The binder covered a largely hydrophobic surface of the bacterial cell filamentation protein Fic. Helices rich in leucine, isoleucine and aromatic side chains made up most of the site, with strands along one side and charged residues scattered among them.

Target sequence: MTENGLVSRGGDILIYRTENGQTKLQVRLEGETLWLSQRLMAELFQVSVKTVNGHLKNVYDEGELEPGATIRKFRIVQTEGTRQVTREVDHYNLDMIISVGYRIKSHIATHFRQWATQRLREYMQNTIKEKYAVLYRP

The starting design, a helical minibinder of 63 residues: SSEKIEEIIERYGDKAGIYLATLLLLRKNGMSDEEVERRFESFLDSMYEKLEEEIKEAAEEEQ

Predicted starting complex, target first:
């Protein structure tokens, strides 16, 4: 549903469907954060859903993150035959997705993190030299 | 202070990395290149503002 002129402060729900009308992907984008289901994390990290689920359980069992802060249920609409069915699906916030990526030792997460970190570092080097020179000391 | 600044940058790099990887997954599933670029640019702009605020606060704590 997003089009030109979308307000960047608002949340978006992006839904991609198979030809059968089944929800293939659902991503909720909220400014600087996002929420993914276990299925989508599995696709992102190129591992099984079972692997993602195991790491989520370990994160919670070890007390690294807490469910109240990291999990939400969102409704997705799926087409079954000629009717639409609403299902509640657990989604996990950015903090959890990052933690799972580290536990999987995801090559994908590592490459994009290294690239993004370098881009942010370059931005700060240029900006700090102009505005905050006393703060920037490698 | 330099270690603190680098820790802040790396934390935001974690977030930006996952955000980008997610947008590229969406591109494989139908999101246009133009929308990927627009959304990532908007995300980065927001990240830059927060990054500057945290670095400024870290500097003020050391005074």
């Amino acid at each position: 549903m997003t089009e030109n002129g979308l307000v960047s402060r608002g949340g978006d729900i992006l839904i991609y469907r198979t030809e059968n009308g089944q929800t293939k992907l659902q991503v909720r984008l909220e400014g600087e954060t996002l929420w993914l289901s276990q299925r989508l994390m599995a696709e992102l990290f190129q591992v099984s859903v079972k692997t993602v689920n195991g790491h989520l359980k370990n994160v919670y069992d070890e007390g690294e993150l807490e469910p109240g802060a990291t999990i939400r249920k969102f409704r997705i609409v799926q087409t079954e035959g000629t009717r639409q069915v609403t299902r509640e699906v657990d989604h996990y916030n950015l903090d959890m997705i990052i933690s799972v990526g580290y536990r999987i030792k995801s090559h994908i997460a590592t490459h994009f993190r290294q690239w993004a970190t370098q881009r942010l570092r370059e931005y700060m080097q240029n900006t700090i030299k102009e505005k905050y020179a006393v703060l920037y000391r490698p | 202070s330099s270690e603190k600044i680098e820790e802040i940058i790396e934390r935001y790099g974690d977030k930006a990395g996952i955000y980008l990887a997610t947008l590229l997954l969406l591109r494989k599933n139908g999101m246009s290149d133009e929308e990927v670029e627009r959304r990532f640019e908007s995300f980065l702009d927001s990240m830059y503002e927060k990054l500057e605020e945290e670095i400024k606060e870290a500097a003020e704590e050391e005074q």

Every structure and outcome here is a computer prediction, and none has been tested in the lab. Each mutant was built from the parent sequence, meaning the best design up to that point, and compared with it. Mutations always refer to the binder.

The first mutant, L26W, came out far behind in the prediction. The leucine had rested against the target's Tyr16 and Val27. Tryptophan kept both and reached target Leu14, but nearby binder Asn29 lost its hold on target Lys24 and Leu25, suggesting that the bulky ring crowded this stretch of helix.

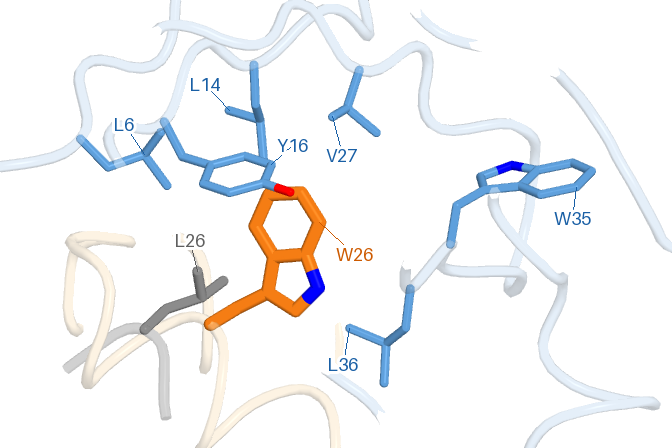
L26W beside target Leu14, Tyr16 and Val27, with the old side chain gray, the new one orange and the target's residues blue. These views use one predicted model apiece and draw its polar contacts as dashes; the text counts only contacts that most of the models share.

Y48F fell behind the parent sequence. Phenylalanine is tyrosine without the hydroxyl, and it lay against the same target residues, Leu120 and Tyr123. Elsewhere, binder Ser46 lost a hydrogen bond to target Glu32, but the local contacts offered no explanation.

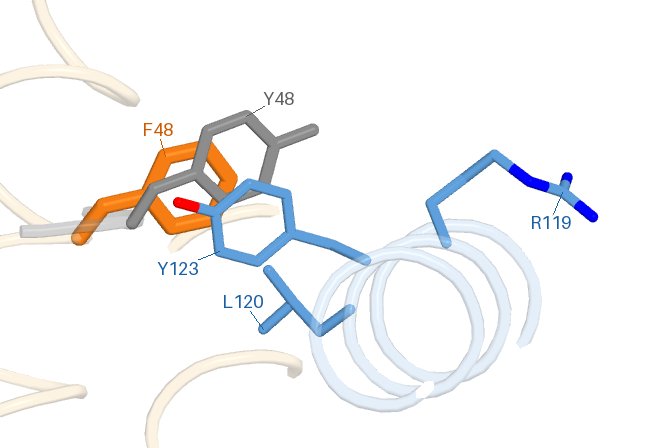
Y48F with target Arg119, Leu120 and Tyr123.

Together, I9V, K15D and F43M put the design far behind. Binder Ile9 had nestled among target Leu120, Arg121 and Met124, while binder Lys15 and Phe43 met target Leu94 and Glu32, respectively. The mutant could not be placed reliably on the target, leaving no new contacts to interpret.

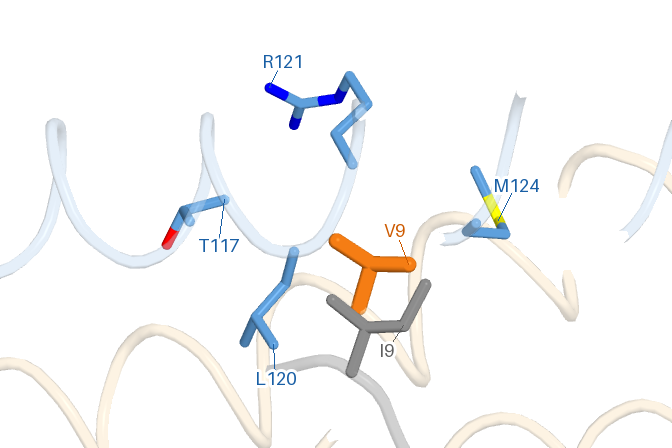
I9V with target Thr117, Leu120, Arg121 and Met124.

A mutant carrying E6R, L25K and E52Y came out behind. Reversing the charge at position 6 removed a salt bridge to target Arg121. The new lysine hydrogen-bonded to the backbone of target Leu44, and position 52 left target Tyr123 and Met124 for Tyr132. The whole binder shifted too, so the loss could not be traced to one mutation.

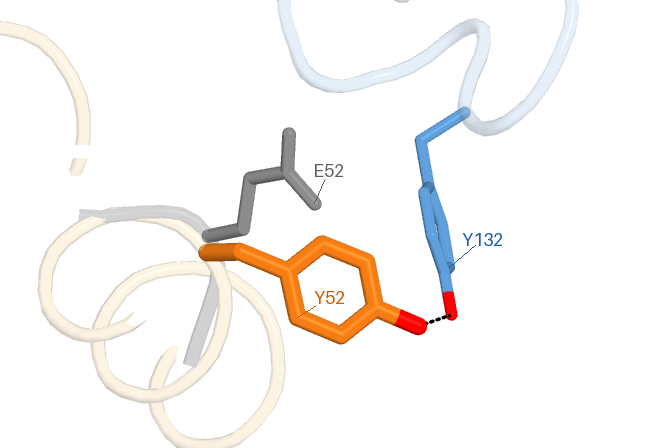
E52Y near target Tyr132, with the old binder laid onto the new pose.

E10D, A21I and T22S landed far behind in the prediction. The aspartate gained a salt bridge to target Arg121, the isoleucine added target Leu44 and Ala109 to alanine's contact with Phe112, and the serine stayed on target Leu34. However, binder Asn29 again let go of target Lys24 and Leu25. Isoleucine branches close to the backbone and may have fitted awkwardly, though it was not tried alone.

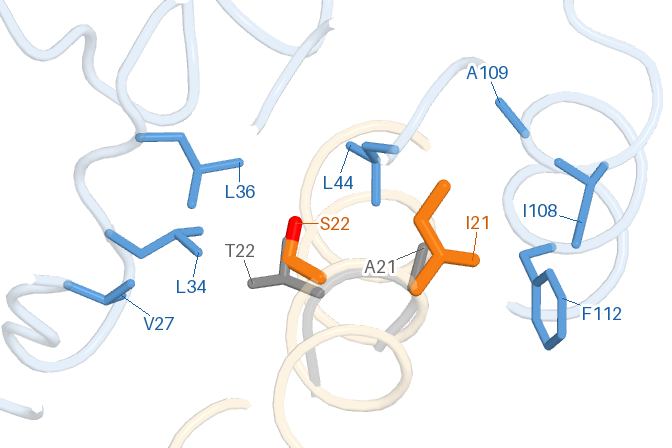
A21I and T22S with target Leu34, Leu44, Ala109 and Phe112.

K15R came out ahead and became the parent sequence. Lysine had simply leaned on target Leu94. Arginine kept that contact and added packing against target Ile98, a salt bridge to Asp95 and a hydrogen bond to the backbone of Glu32. Its broad, positive tip can donate hydrogen bonds in several directions, which probably let it link the target's helix and loop.

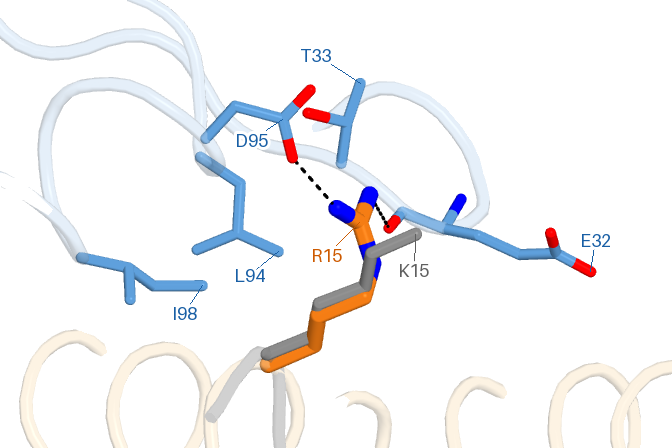
K15R with target Glu32, Leu94, Asp95 and Ile98.

A59V finished about level with the new parent sequence and was not kept. Alanine and valine both touched target Leu135, and the added bulk found no further partner.

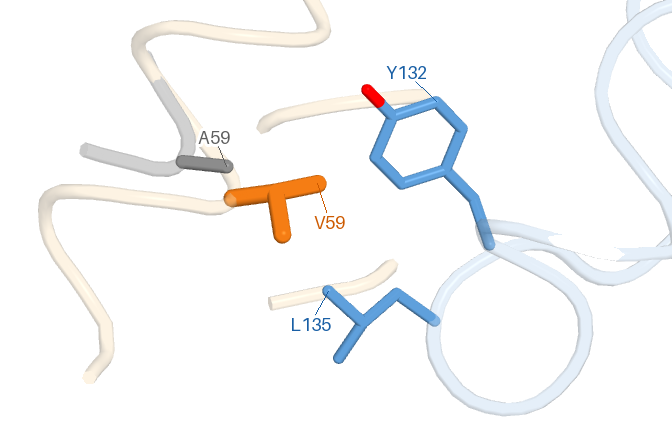
A59V with target Tyr132 and Leu135.

With A21Q, the design slipped behind. Where alanine had met only target Phe112, glutamine also reached Leu44 and Ala109 and hydrogen-bonded to the Leu44 backbone. That bond may not have repaid the cost of stripping water from a polar amide in a greasy pocket.

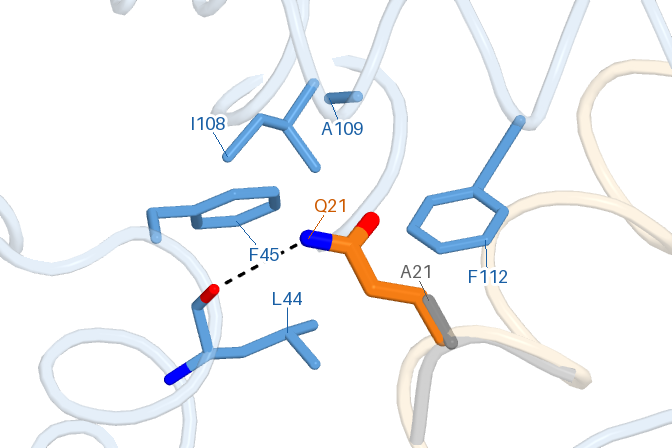
A21Q with target Leu44, Ala109 and Phe112.

The prediction placed the combination of E6S, I18V and A21E far behind. Serine gave up the salt bridge to target Arg121, and the shorter valine lost target Phe45 and Ala109. Glutamate brought a charge up against the target's hydrophobic Ile108 and Phe112. Any of these could have contributed.

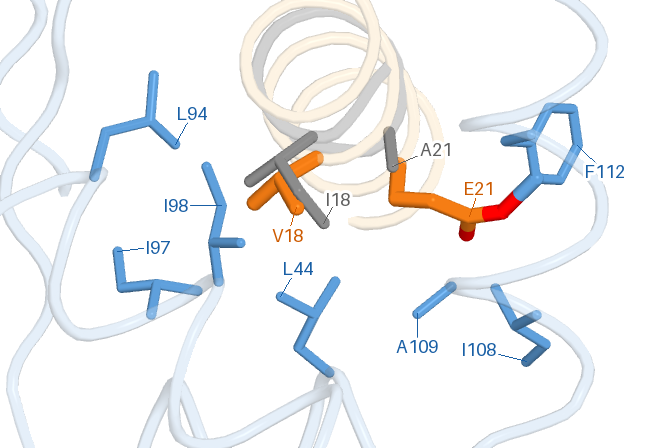
I18V and A21E with target Leu94, Ile97, Ile98, Ile108 and Phe112.

E6K, D14E and L25K also came out far behind. Position 6 lost its pairing with target Arg121. Glutamate at 14, just one carbon longer than aspartate, still touched target Tyr102 and Arg113 but lost the hydrogen bond to the first and the salt bridge to the second, suggesting that those bonds depended on reach. The lysine at 25 remained against target Leu44.

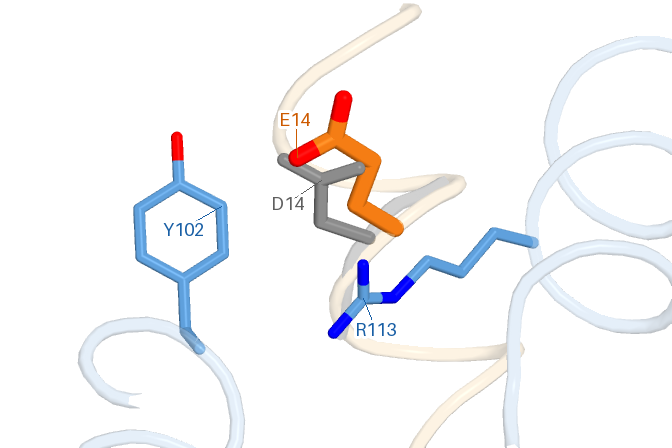
D14E near target Tyr102 and Arg113, with the old binder laid onto the new pose.

A21M, S46K and L51M moved the design ahead, and all were carried forward. Methionine at 21 extended beyond target Phe112 to Leu44 and Ala109. Isoleucine and glutamine had done the same, so any advantage probably lay in being both flexible and nonpolar. Position 46 traded its hydrogen bond with target Glu32 for contact with Gly31, while position 51 stayed on target Leu120 and Met124. The gain could be credited only to the set.

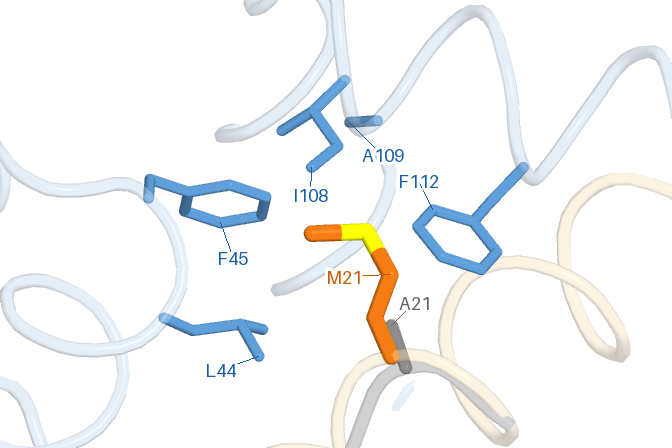
A21M with target Leu44, Phe45, Ile108, Ala109 and Phe112.

Next came K46R, Y48K and K56E, which came out ahead and joined the parent sequence. The arginine settled against target Glu32 in place of Gly31. Lysine at 48 preserved tyrosine's contacts with target Leu120 and Tyr123, presumably through its hydrocarbon stem. Position 56, previously without a steady partner, formed a salt bridge to target Lys131. That charge pairing was a plausible source of the gain, but no mutant isolated it.

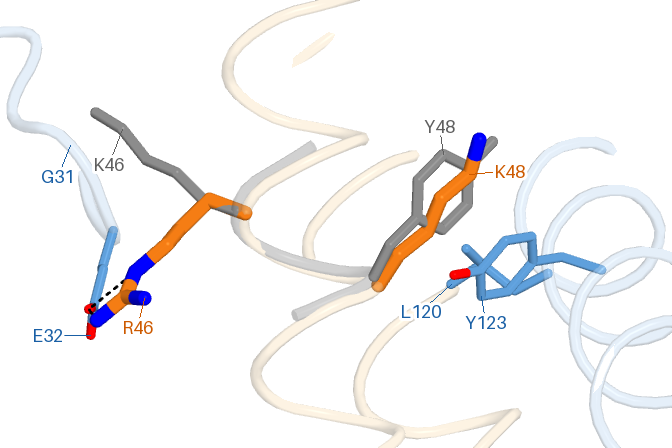
Y48K and K46R with target Gly31, Glu32, Leu120 and Tyr123.

The mutant with E6Y, N29M and M47K ended up behind. Tyrosine touched target Arg121 but could not replace the salt bridge. Position 29 exchanged its hydrogen bond to target Lys24 for a backbone-to-backbone one with target Leu6. The new lysine formed a salt bridge with target Glu32, while binder Arg15 lost its bond to that residue's backbone. The new interactions apparently did not make up for the old.

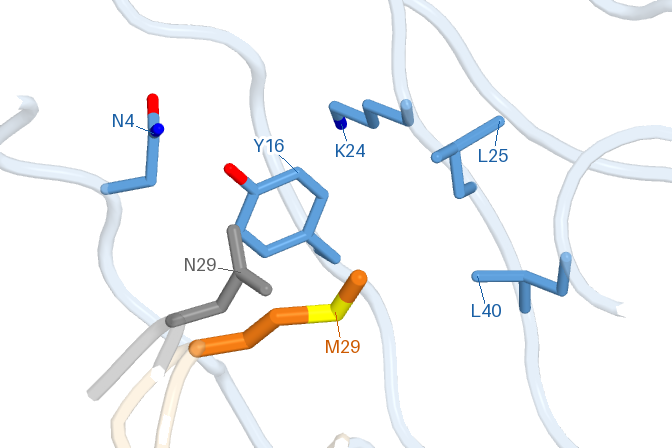
N29M with target Tyr16, Lys24 and Leu25.

Y12Q, D14A and Y19F left the design behind in the prediction. Position 12 only grazed target Leu120 before and after, and position 19 kept target Leu29 and Leu34. Alanine at 14 lost the hydrogen bond to target Tyr102 and the salt bridge to Arg113, making it the likeliest cause, though an unproven one.

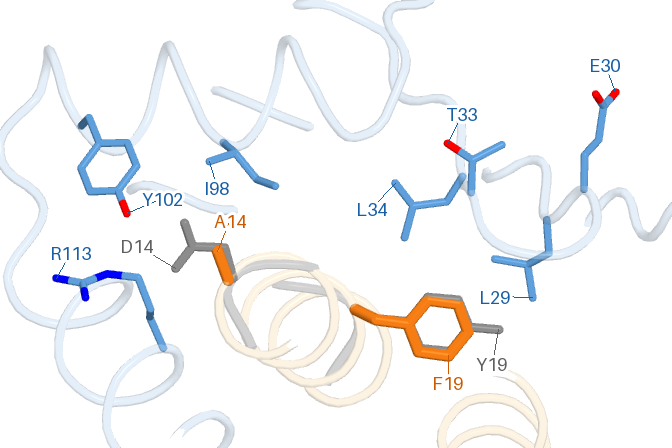
D14A and Y19F with target Leu29, Leu34, Tyr102 and Arg113.

Combining E10Q, R15E and L25I sent the mutant far behind. Positions 10 and 25 kept their target partners, Thr117 for the former and Glu43 and Leu44 for the latter. Glutamate at 15 lost arginine's polar bonds and put a negative charge beside target Asp95, probably turning attraction into repulsion.

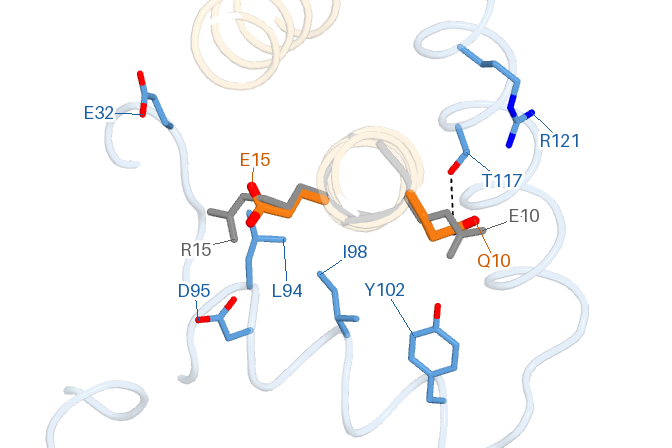
R15E and E10Q with target Glu32, Leu94, Asp95 and Thr117.

L26A came out behind. Alanine was too short to keep leucine's contacts with target Tyr16 and Val27, and binder Asn29 lost its hydrogen bond to target Lys24. Taken with the tryptophan result, this suggested a space suited to a medium-sized hydrophobic side chain.

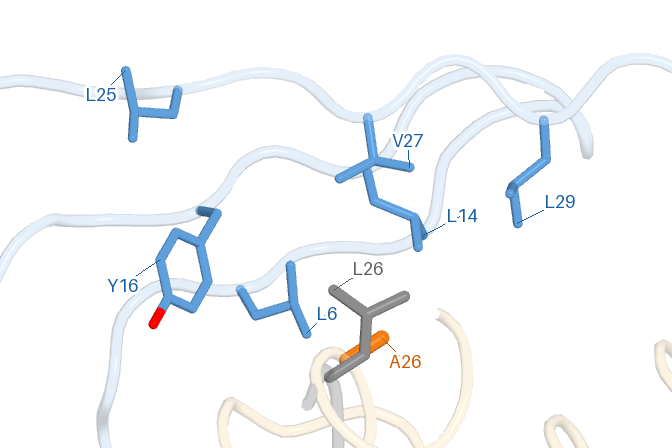
L26A with target Leu14, Tyr16 and Val27.

The best design overall carried K15R, A21M, S46R (by way of lysine), Y48K, L51M and K56E. It came out far ahead of the starting design, with a confidently predicted interface.

Final sequence: SSEKIEEIIERYGDRAGIYLMTLLLLRKNGMSDEEVERRFESFLDRMKEKMEEEIEEAAEEEQ

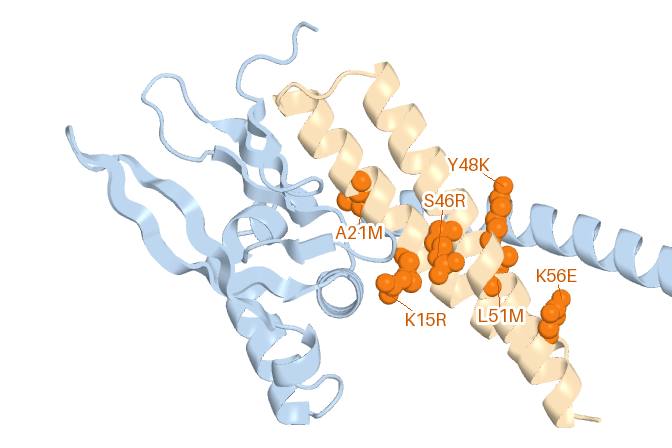
The whole final complex, with the target pale blue, the binder pale orange and side chains that differ from the start as orange spheres.

Against this surface of Fic, the predictions favored a hydrophobic face with closely fitted side chains. On the binder's first helix, Ile9 and Ile18 sat against the target's helices, flexible Met21 filled the pocket by target Phe112, and Leu26 covered target Tyr16 and Val27. On the second, binder Met51 and Ile55 lay over the patch around target Met124.

Around that core, they favored matched polar partners. The clearest case was arginine at binder position 15, facing target Asp95. Support for the others came from combined mutations: glutamate at 6 for target Arg121, the short aspartate at 14 for target Tyr102 and Arg113, asparagine at 29 for target Lys24, and glutamate at 56 for target Lys131. Designs fell behind when they broke the pairings at 6, 14 or 29, made 15 acidic, put a polar or β-branched residue at 21, or made 26 much larger or smaller than leucine. Extra contacts alone were no guarantee of better predicted binding.